The target, a YCII-related domain-containing protein, had the sequence: MTQYLLAVHHSEDDETPSPDEMQKAYRQVDEFNKELQASGAWVFAGGLHPPSSATVVRSQGGDVLTTDGPFAETKEQLGGFWIIEVADLDAALSWAGKASAACMGPVEVRPFQEEPDA

The starting binder, a nanobody (VHH), had the sequence: QVQLQESGGGLVQAGGSLRLSCAASGSTSSIKLYGWYRQAPGKEREFVATINNKGSIEYADSVKGRFTISRDNAKNTVYLQMNSLKPEDTAVYYCAVVARSFYPFLGYELYWGQGTQVTVSS

Here is the predicted structure of the unmutated complex.
């Protein structure tokens, strides 16, 4: 069993969903989350505040520097994520397809590094 | 958070006109789209019109040429001018707003007004 990040990205270039599309998306995300939890693959999930709420902190030369805004000024920004635990990448990609359909957006799948046995 | 206050509904004779207004308050800079929907007794809520921040407008086929959506950005208000009204336009009309939000996974949030009654007599 391996943990995977399923990261949802939003773009400023995205077309704004209609009220009908929003209501469908609410239902689809709720159903997806319930299905994921019932499968036992759910580890954690959360939505993030907009990139304008971000701060970058660097420790350089004994000083701590902070910069407002996201790490990279890009059109696409992380909006939320799931952490899931499944058998392999094929299983993670299957869940990510459902997540992408529900969220109406791209989902980046990245495996977690395995921890050594204690 | 976005709050919506609707006005302008009422009773009107067939062939008449009404202008609905919906004033938005709160986090209005996050608003990306305004919409009007309606629900007649015993029917599902149906799409009437939308206008987005880029000025793109869509209408339901049943209202094209009769209804006009517009907005006043300075007042954060959307309007629906309804002309050549028919008895079948009788419904509760709802203002809707889609705003940029921290709602998990979607990046948007949908807000509804309380609704305003429009009654068209024959």
């Amino acid at each position: 069993m391996t943990q995977y990040l399923l990261a949802v990205h939003h773009s400023e270039d995205d077309e704004t969903p209609s009220p009908d599309e929003m209501q469908k998306a609410y239902r689809q995300v709720d159903e997806f989350n319930k299905e994921l939890q019932a499968s036992g693959a759910w580890v954690f999930a959360g939505g993030l505040h907009p990139p304008s709420s971000a701060t970058v902190v660097r420790s350089q030369g004994g000083d701590v520097l902070t910069t407002d805004g996201p790490f990279a000024e890009t059109k696409e920004q992380l909006g939320g994520f799931w952490i899931i635990e499944v058998a392999d990448l094929d299983a993670a990609l299957s869940w990510a397809g459902k997540a992408s359909a529900a969220c109406m957006g791209p989902v980046e799948v990245r495996p977690f590094q395995e921890e050594p046995d204690a | 958070q976005v709050q919506l206050q609707e006005s302008g509904g009422g009773l009107v004779q067939a062939g008449g006109s009404l202008r609905l207004s919906c004033a938005a308050s709160g986090s209005t800079s996050s608003i990306k789209l305004y919409g009007w929907y309606r629900q007649a007794p015993g029917k599902e809520r149906e799409f009437v019109a939308t206008i987005n921040n880029k000025g793109s407008i869509e209408y339901a086929d049943s209202v094209k040429g009769r209804f006009t959506i517009s907005r006043d950005n300075a007042k954060n208000t959307v309007y629906l001018q309804m002309n050549s009204l028919k008895p079948e336009d009788t419904a509760v009309y709802y203002c809707a707003v889609v705003a940029r939000s921290f709602y998990p996974f979607l990046g948007y949030e949908l807000y509804w007004g309380q609704g305003t009654q429009v009654t068209v007599s024959s």

The site comprised the target's loop around Thr16, the helix bearing Pro19, Met22 and Tyr26, and a strand surface around Gly46, Phe81 and Trp82. The binder's CDR3 loop spanned these features, while CDR1 and the framework residues Tyr37 and Trp112 met the target near Pro19. Numbering is sequential along each chain and follows no antibody scheme. All structures and effects reported here were computed by modelling the interface, and none was measured. Each step mutated binder residues in the current lead, initially the starting nanobody, and the partners named for those residues belong to the target.

The first step put tryptophan in place of both Phe102, which lay against His49 and Pro50, and Tyr108, which touched Thr16, Pro17 and Met22. The pair came out ahead in the prediction and became the current lead. Both kept their partners, with Trp102 adding His10, Pro51 and Gly79, and Trp108 adding Asp14 and Glu15. The binder's Arg100 also formed a salt bridge with target Asp14. The larger rings probably covered more surface, although their separate shares were unresolved.

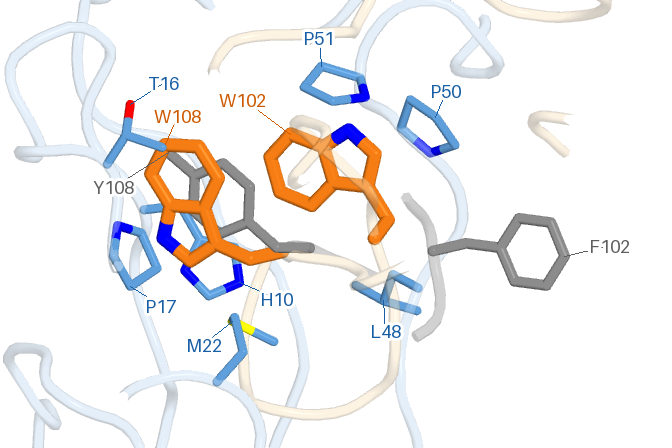
Tryptophan in place of Phe102 and Tyr108 near target His10, Thr16, Met22 and Pro50, with old side chains gray, new ones orange and target residues blue. Each close-up shows one of several predicted models, with close polar atoms joined by dashes; the text goes by what most predictions agree on, which may be fewer bonds.

Glutamate was then tried in place of Trp102, whose ring reached His10, His49, Pro50, Pro51 and Gly79. The prediction was essentially unchanged, and tryptophan stayed. Glu102 touched only His49 and Pro50 but hydrogen-bonded to the histidine, so a polar interaction may have offset the lost ring surface.

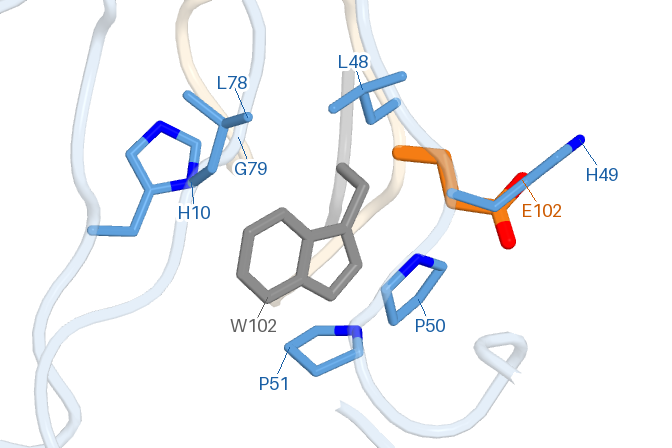
Glutamate in place of Trp102, beside target His10, His49 and Pro50.

In CDR1, isoleucine was put in place of Leu33, which rested on Thr16 and Pro19. This mutation was computed to be about neutral and was not kept. Ile33 retained only Thr16, suggesting that the contact from this position to Pro19 mattered little.

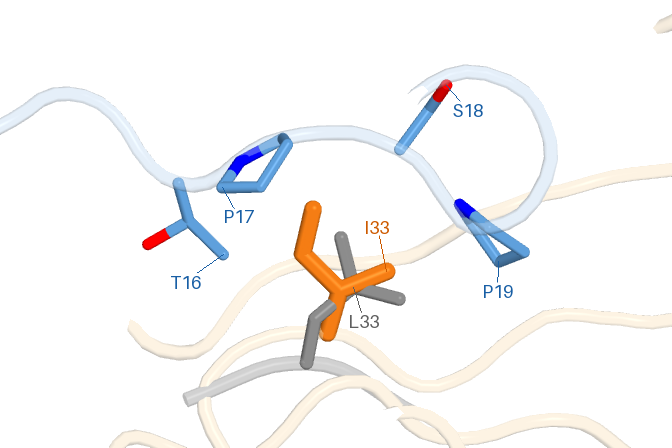
Isoleucine in place of Leu33, near target Thr16 and Pro19.

The next step combined tyrosine in place of Phe105 with glycine in place of Leu106. The phenylalanine had contacted Val29, Ala45, Gly46, Phe81 and Trp82, and the leucine Ala25, Tyr26, Val29 and Cys103. The variant came out far behind, and the model could not place it reliably. Adding a hydroxyl to a largely nonpolar pocket and removing the neighboring side chain could each have been responsible.

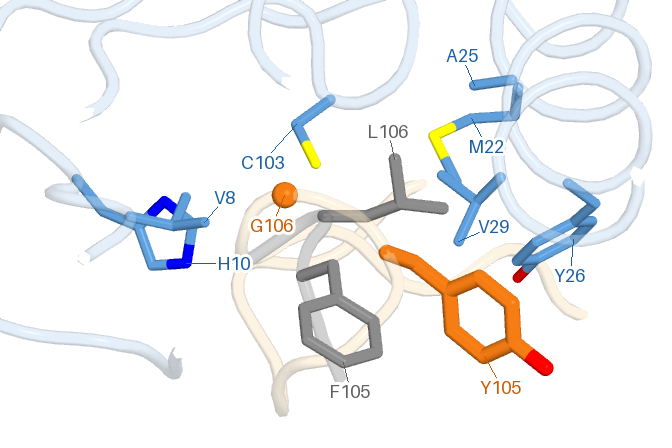
Tyrosine in place of Phe105 and glycine in place of Leu106, laid onto the earlier pose near target Val8, Tyr26, Val29 and Cys103.

Serine in place of Phe105, in that same pocket, was paired with valine in place of Trp108, which covered Asp14 through Pro17 and Met22. The computed effect was strongly unfavorable, and no dependable binding geometry emerged. Shrinking two aromatic residues at once presumably removed too much packing.

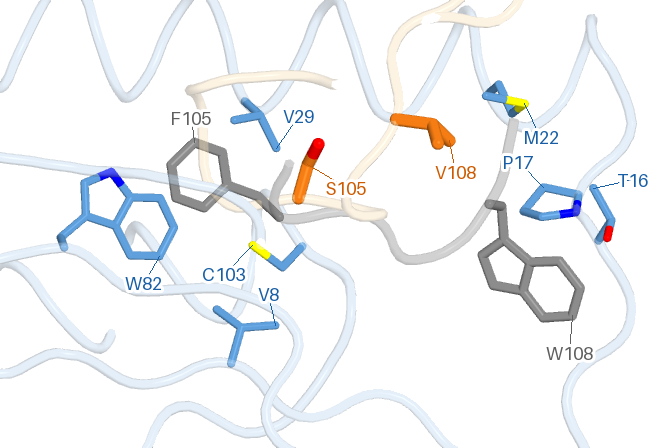
Serine in place of Phe105 and valine in place of Trp108, with target Pro17, Met22, Val29 and Trp82.

Glycine in place of Tyr103, which leaned on Tyr26, came with aspartate in place of Glu109, which only grazed Met22 and Tyr26. This combination was computed to be favorable and became the current lead. Neither new residue made much contact. However, binder Trp102 gained target Ser11 and Glu12, and the backbone of binder Pro104 hydrogen-bonded to target His10. The benefit may have come from the loop settling differently, though neither mutation could be credited alone.

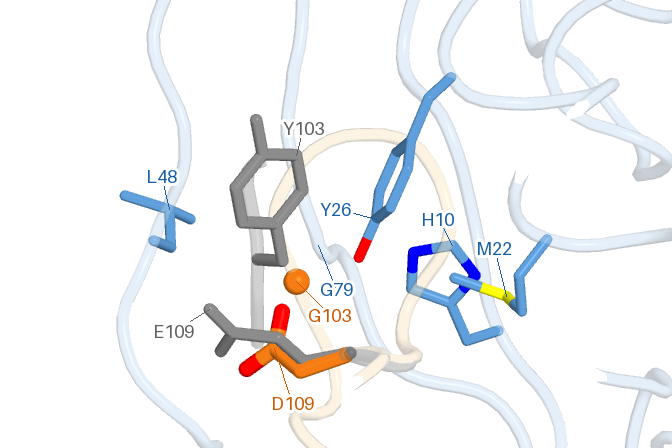
Glycine in place of Tyr103 and aspartate in place of Glu109, with the old binder laid onto the new pose near target His10, Tyr26 and Gly79.

Leucine in place of Pro104 was next combined with serine in place of Gly107. Both original residues hydrogen-bonded to His10 through their backbones, and the proline also touched Gly47 and bonded to the backbone of Gly80. In the prediction, the variant fell behind. Leu104 lay against Gly46 and Gly47, and Ser107 against His10, but those hydrogen bonds disappeared, as did the binder's Arg100 salt bridge. The new side chains probably hindered a close backbone approach.

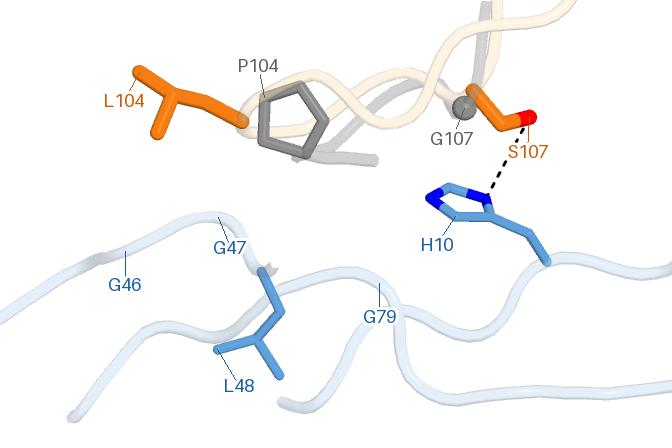
Leucine in place of Pro104 and serine in place of Gly107, near target His10, Gly46 and Gly47.

Asparagine was put in place of Asp109, a residue at the fringe of Met22 and Tyr26. The mutation was computed to be unfavorable. Although Asn109 gained a hydrogen bond to Tyr26, binder Pro104 lost its bond to His10, and binder Trp102 left Ser11 and Glu12. Position 109 may therefore have acted indirectly, through the shape of the loop.

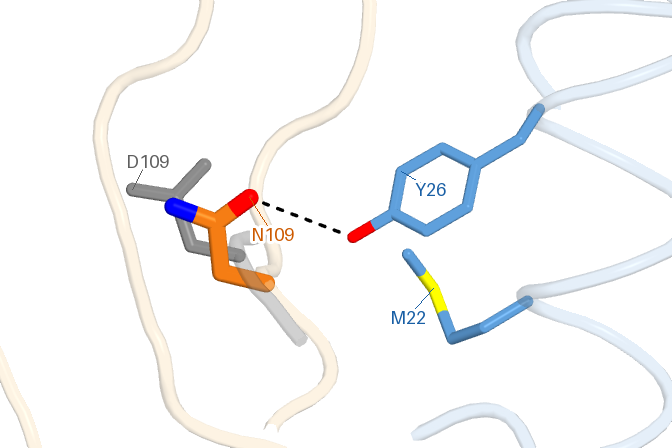
Asparagine in place of Asp109, beside target Met22 and Tyr26.

Another step placed leucine in place of Thr50, which barely reached Pro19, and isoleucine in place of Ala96, which already rested on it. The pair came out behind the current lead. Both new side chains contacted Pro19, but the binder's Trp112 no longer did, suggesting that the added bulk displaced existing packing.

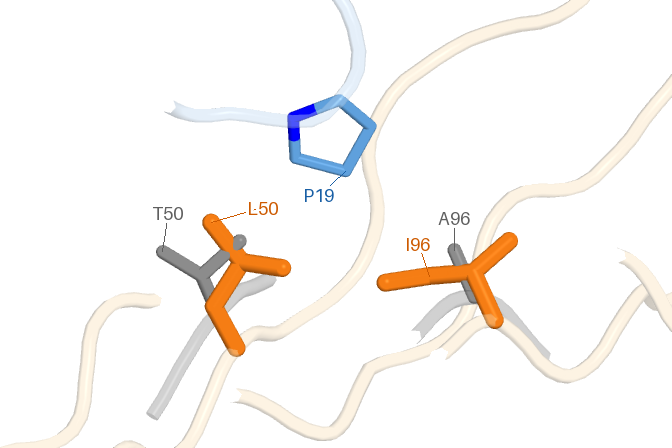
Leucine in place of Thr50 and isoleucine in place of Ala96, around target Pro19.

Tryptophan in place of Leu106 was accompanied by phenylalanine in place of Leu110. Leu106 had met Ala25, Tyr26, Val29 and Cys103, while Leu110 lay along Pro19, Met22, Gln23 and Tyr26, hydrogen-bonding to the last through its backbone. The result was computed to be highly unfavorable. Trp106 exchanged Cys103 for Met22, and Phe110 lost Pro19 and the hydrogen bond. One or both rings were probably too bulky to sit well against the helix.

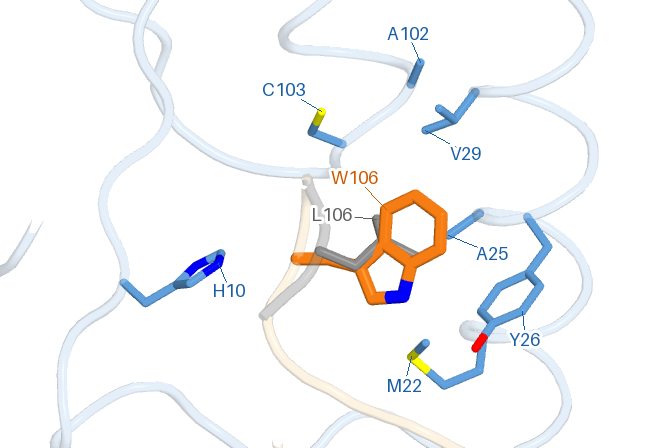
Tryptophan in place of Leu106, among target Met22, Ala25, Tyr26, Val29 and Cys103.

Arginine in place of Gly103, which skirted His10, Leu48 and Gly79, was tested with glutamine in place of Leu106, the residue between the helix and Cys103. The prediction put this variant far behind. The backbone of Arg103 bonded to His10 while that of binder Pro104 ceased to, and Gln106 touched only Met22 and Tyr26. A polar amide likely suited the leucine's nonpolar niche poorly, and the arginine may also have disturbed the turn.

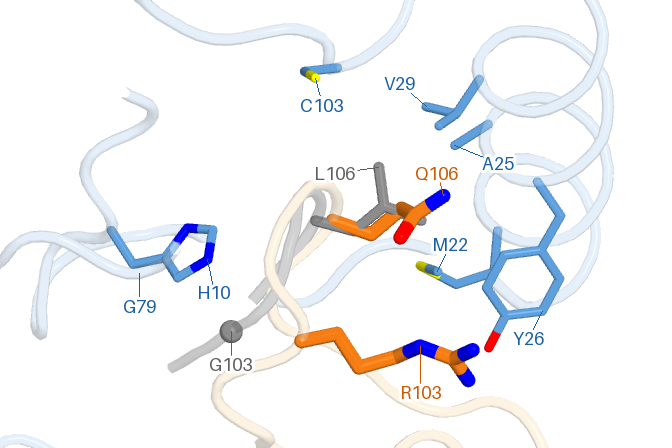
Arginine in place of Gly103 and glutamine in place of Leu106, near target His10, Met22, Tyr26 and Gly79.

Phenylalanine in place of Leu106 was then the sole mutation, again at the contact with Ala25, Tyr26, Val29 and Cys103. It came out behind in the prediction. The ring kept Ala25 and Cys103 but traded Tyr26 and Val29 for Pro17, Met22 and Met104, and binder Pro104 lost its bond to His10. Hydrophobicity was apparently insufficient without the leucine's size and branched shape.

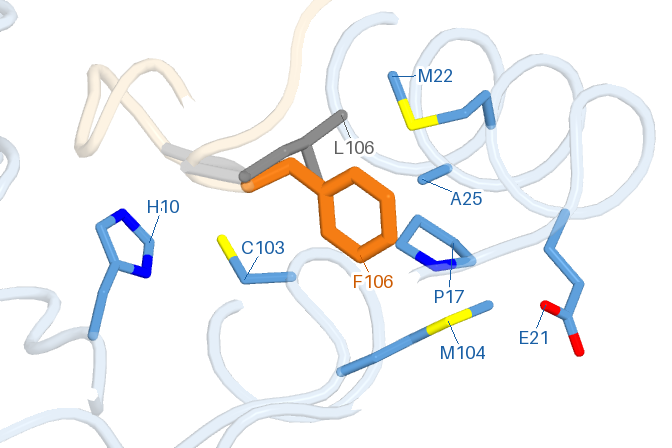
Phenylalanine in place of Leu106, with target Pro17, Met22, Ala25, Cys103 and Met104.

Glycine was introduced in place of Pro104, which touched Gly47 and made backbone hydrogen bonds to His10 and Gly80. The mutation was computed to be favorable, and this design became the current lead. Gly104 kept the His10 bond and paired with the backbones of Leu48 and Gly79 instead of Gly80. Unlike proline, glycine has a backbone NH to donate, and its lack of a side chain probably let the loop fit closely against the target.

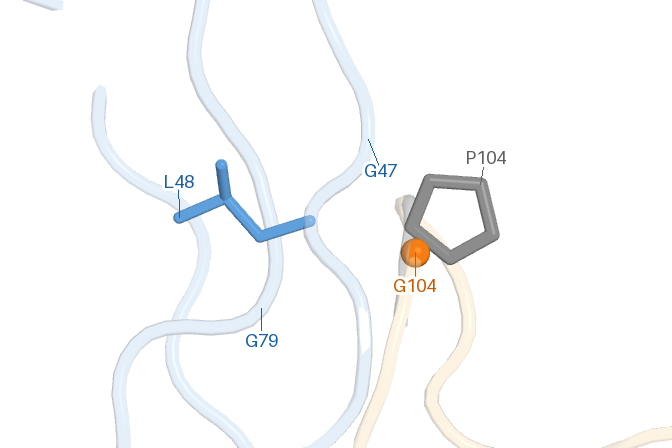
Glycine in place of Pro104, beside target Gly47, Leu48 and Gly79.

Phenylalanine in place of Trp102, by then against His10, Ser11, Glu12 and Gln77, was paired with isoleucine in place of Leu110 on the helix at Pro19, Met22, Gln23 and Tyr26. Together they came out behind. Phe102 swapped Gln77 for Pro51, while Ile110 lost Gln23 and the backbone bond to Tyr26. Since position 102 had earlier tolerated glutamate, the altered branching at 110 was a plausible cause, but it was not isolated.

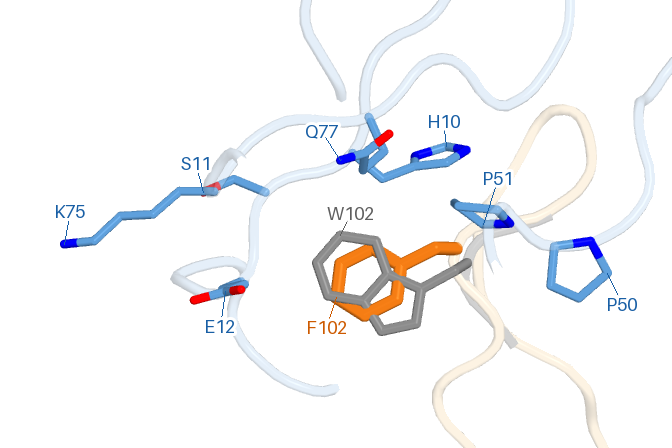
Phenylalanine in place of Trp102, near target His10, Ser11, Glu12, Pro51 and Gln77.

Glutamate in place of Trp102, removing the ring from His10, Ser11, Glu12 and Gln77, was combined with arginine in place of Gly103, which lightly brushed His10, Leu48 through Pro50, and Gly79. The computed effect was markedly unfavorable. Both new residues contacted only His49, and the binder lost the bonds from Arg100 to Asp14 and from Gly104 to Gly79. Glutamate had been neutral before, which cast suspicion on the arginine, although the tryptophan may have mattered more in the reshaped loop.

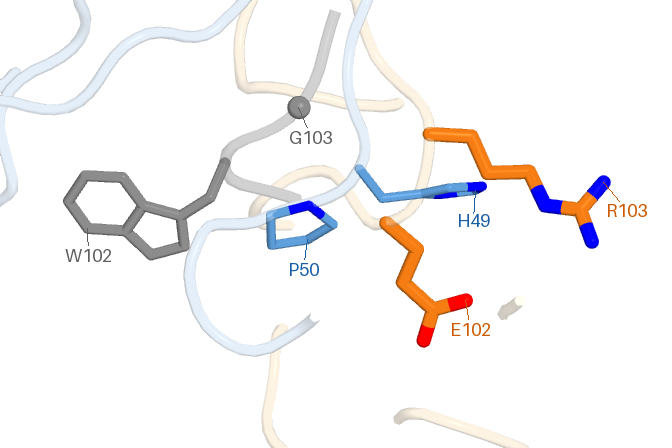
Glutamate in place of Trp102 and arginine in place of Gly103, with the old binder laid onto the new pose near target His49 and Pro50.

Leucine was tested in place of Gly104, whose backbone bonded to His10, Leu48 and Gly79. This variant trailed far behind in the prediction. Only the His10 bond survived. As in the earlier variant with leucine here, the side chain probably prevented backbone pairing with the target.

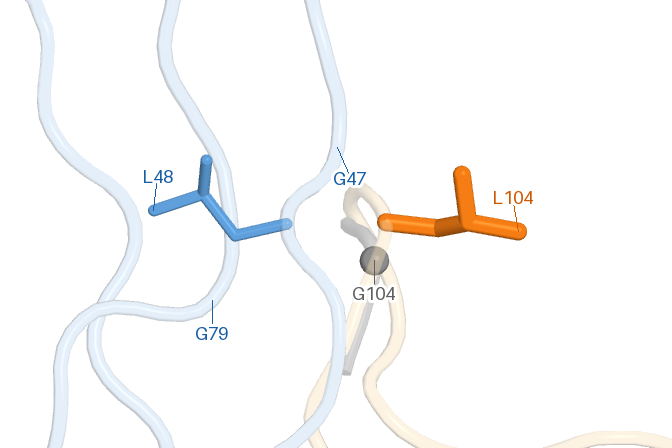
Leucine in place of Gly104, beside target Gly47, Leu48 and Gly79.

Arginine was put in place of Gly107, which made a backbone hydrogen bond to His10. The mutation was computed to be strongly unfavorable. Arg107 touched His10, formed a salt bridge with Asp14 and bonded to the backbone of target Met104. However, the original His10 bond was lost, along with the bridge from binder Arg100 to Asp14. The new salt bridge thus seemed merely to replace an existing one, at a position that appeared to leave little room for a side chain.

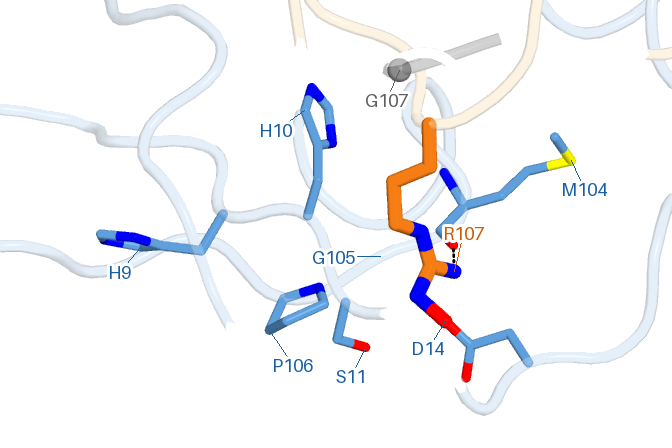
Arginine in place of Gly107, near target His10, Asp14 and Met104.

The best design overall carried Trp102, Gly103, Gly104, Trp108 and Asp109. It came out far ahead of the starting nanobody, with a confidently predicted interface.

Its sequence was: QVQLQESGGGLVQAGGSLRLSCAASGSTSSIKLYGWYRQAPGKEREFVATINNKGSIEYADSVKGRFTISRDNAKNTVYLQMNSLKPEDTAVYYCAVVARSWGGFLGWDLYWGQGTQVTVSS

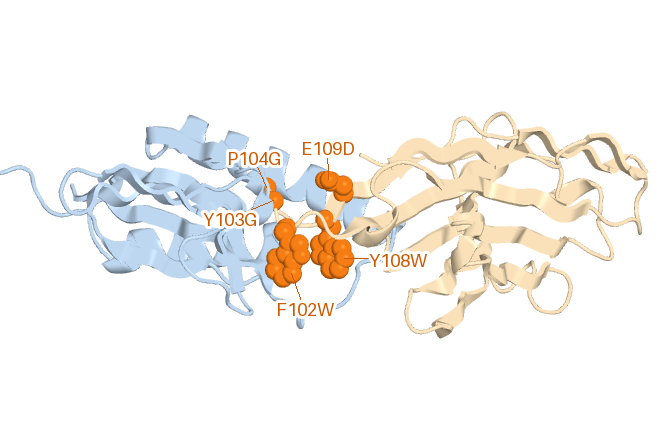
The final complex, with the target pale blue, the binder pale orange and the side chains that differ from the start as orange spheres.

The predictions favored a CDR3 that combined hydrophobic anchors with a closely fitting backbone. The anchors were Phe105 against target Val29, Phe81 and Trp82, Leu106 against Ala25, Tyr26 and Cys103, Trp108 over Asp14 through Pro17 and Met22, and Leu110 along the helix. Glycines at binder positions 104 and 107 supplied backbone hydrogen bonds to target His10, with Gly104 also pairing with Leu48 and Gly79. The Gly103 and Asp109 pair appeared to support this arrangement, alongside Trp102 near target Ser11 and Glu12 and the salt bridge from Arg100 to Asp14.

The predictions disfavored bulky side chains at binder positions 104 and 107, an aromatic ring at 106 and asparagine at 109. Combinations that replaced Phe105 or Leu110, put arginine at 103 or crowded target Pro19 also fared poorly, though individual responsibility there remained uncertain. Throughout, new side-chain contacts were generally a poor exchange, in the model, for the loop's backbone hydrogen bonds.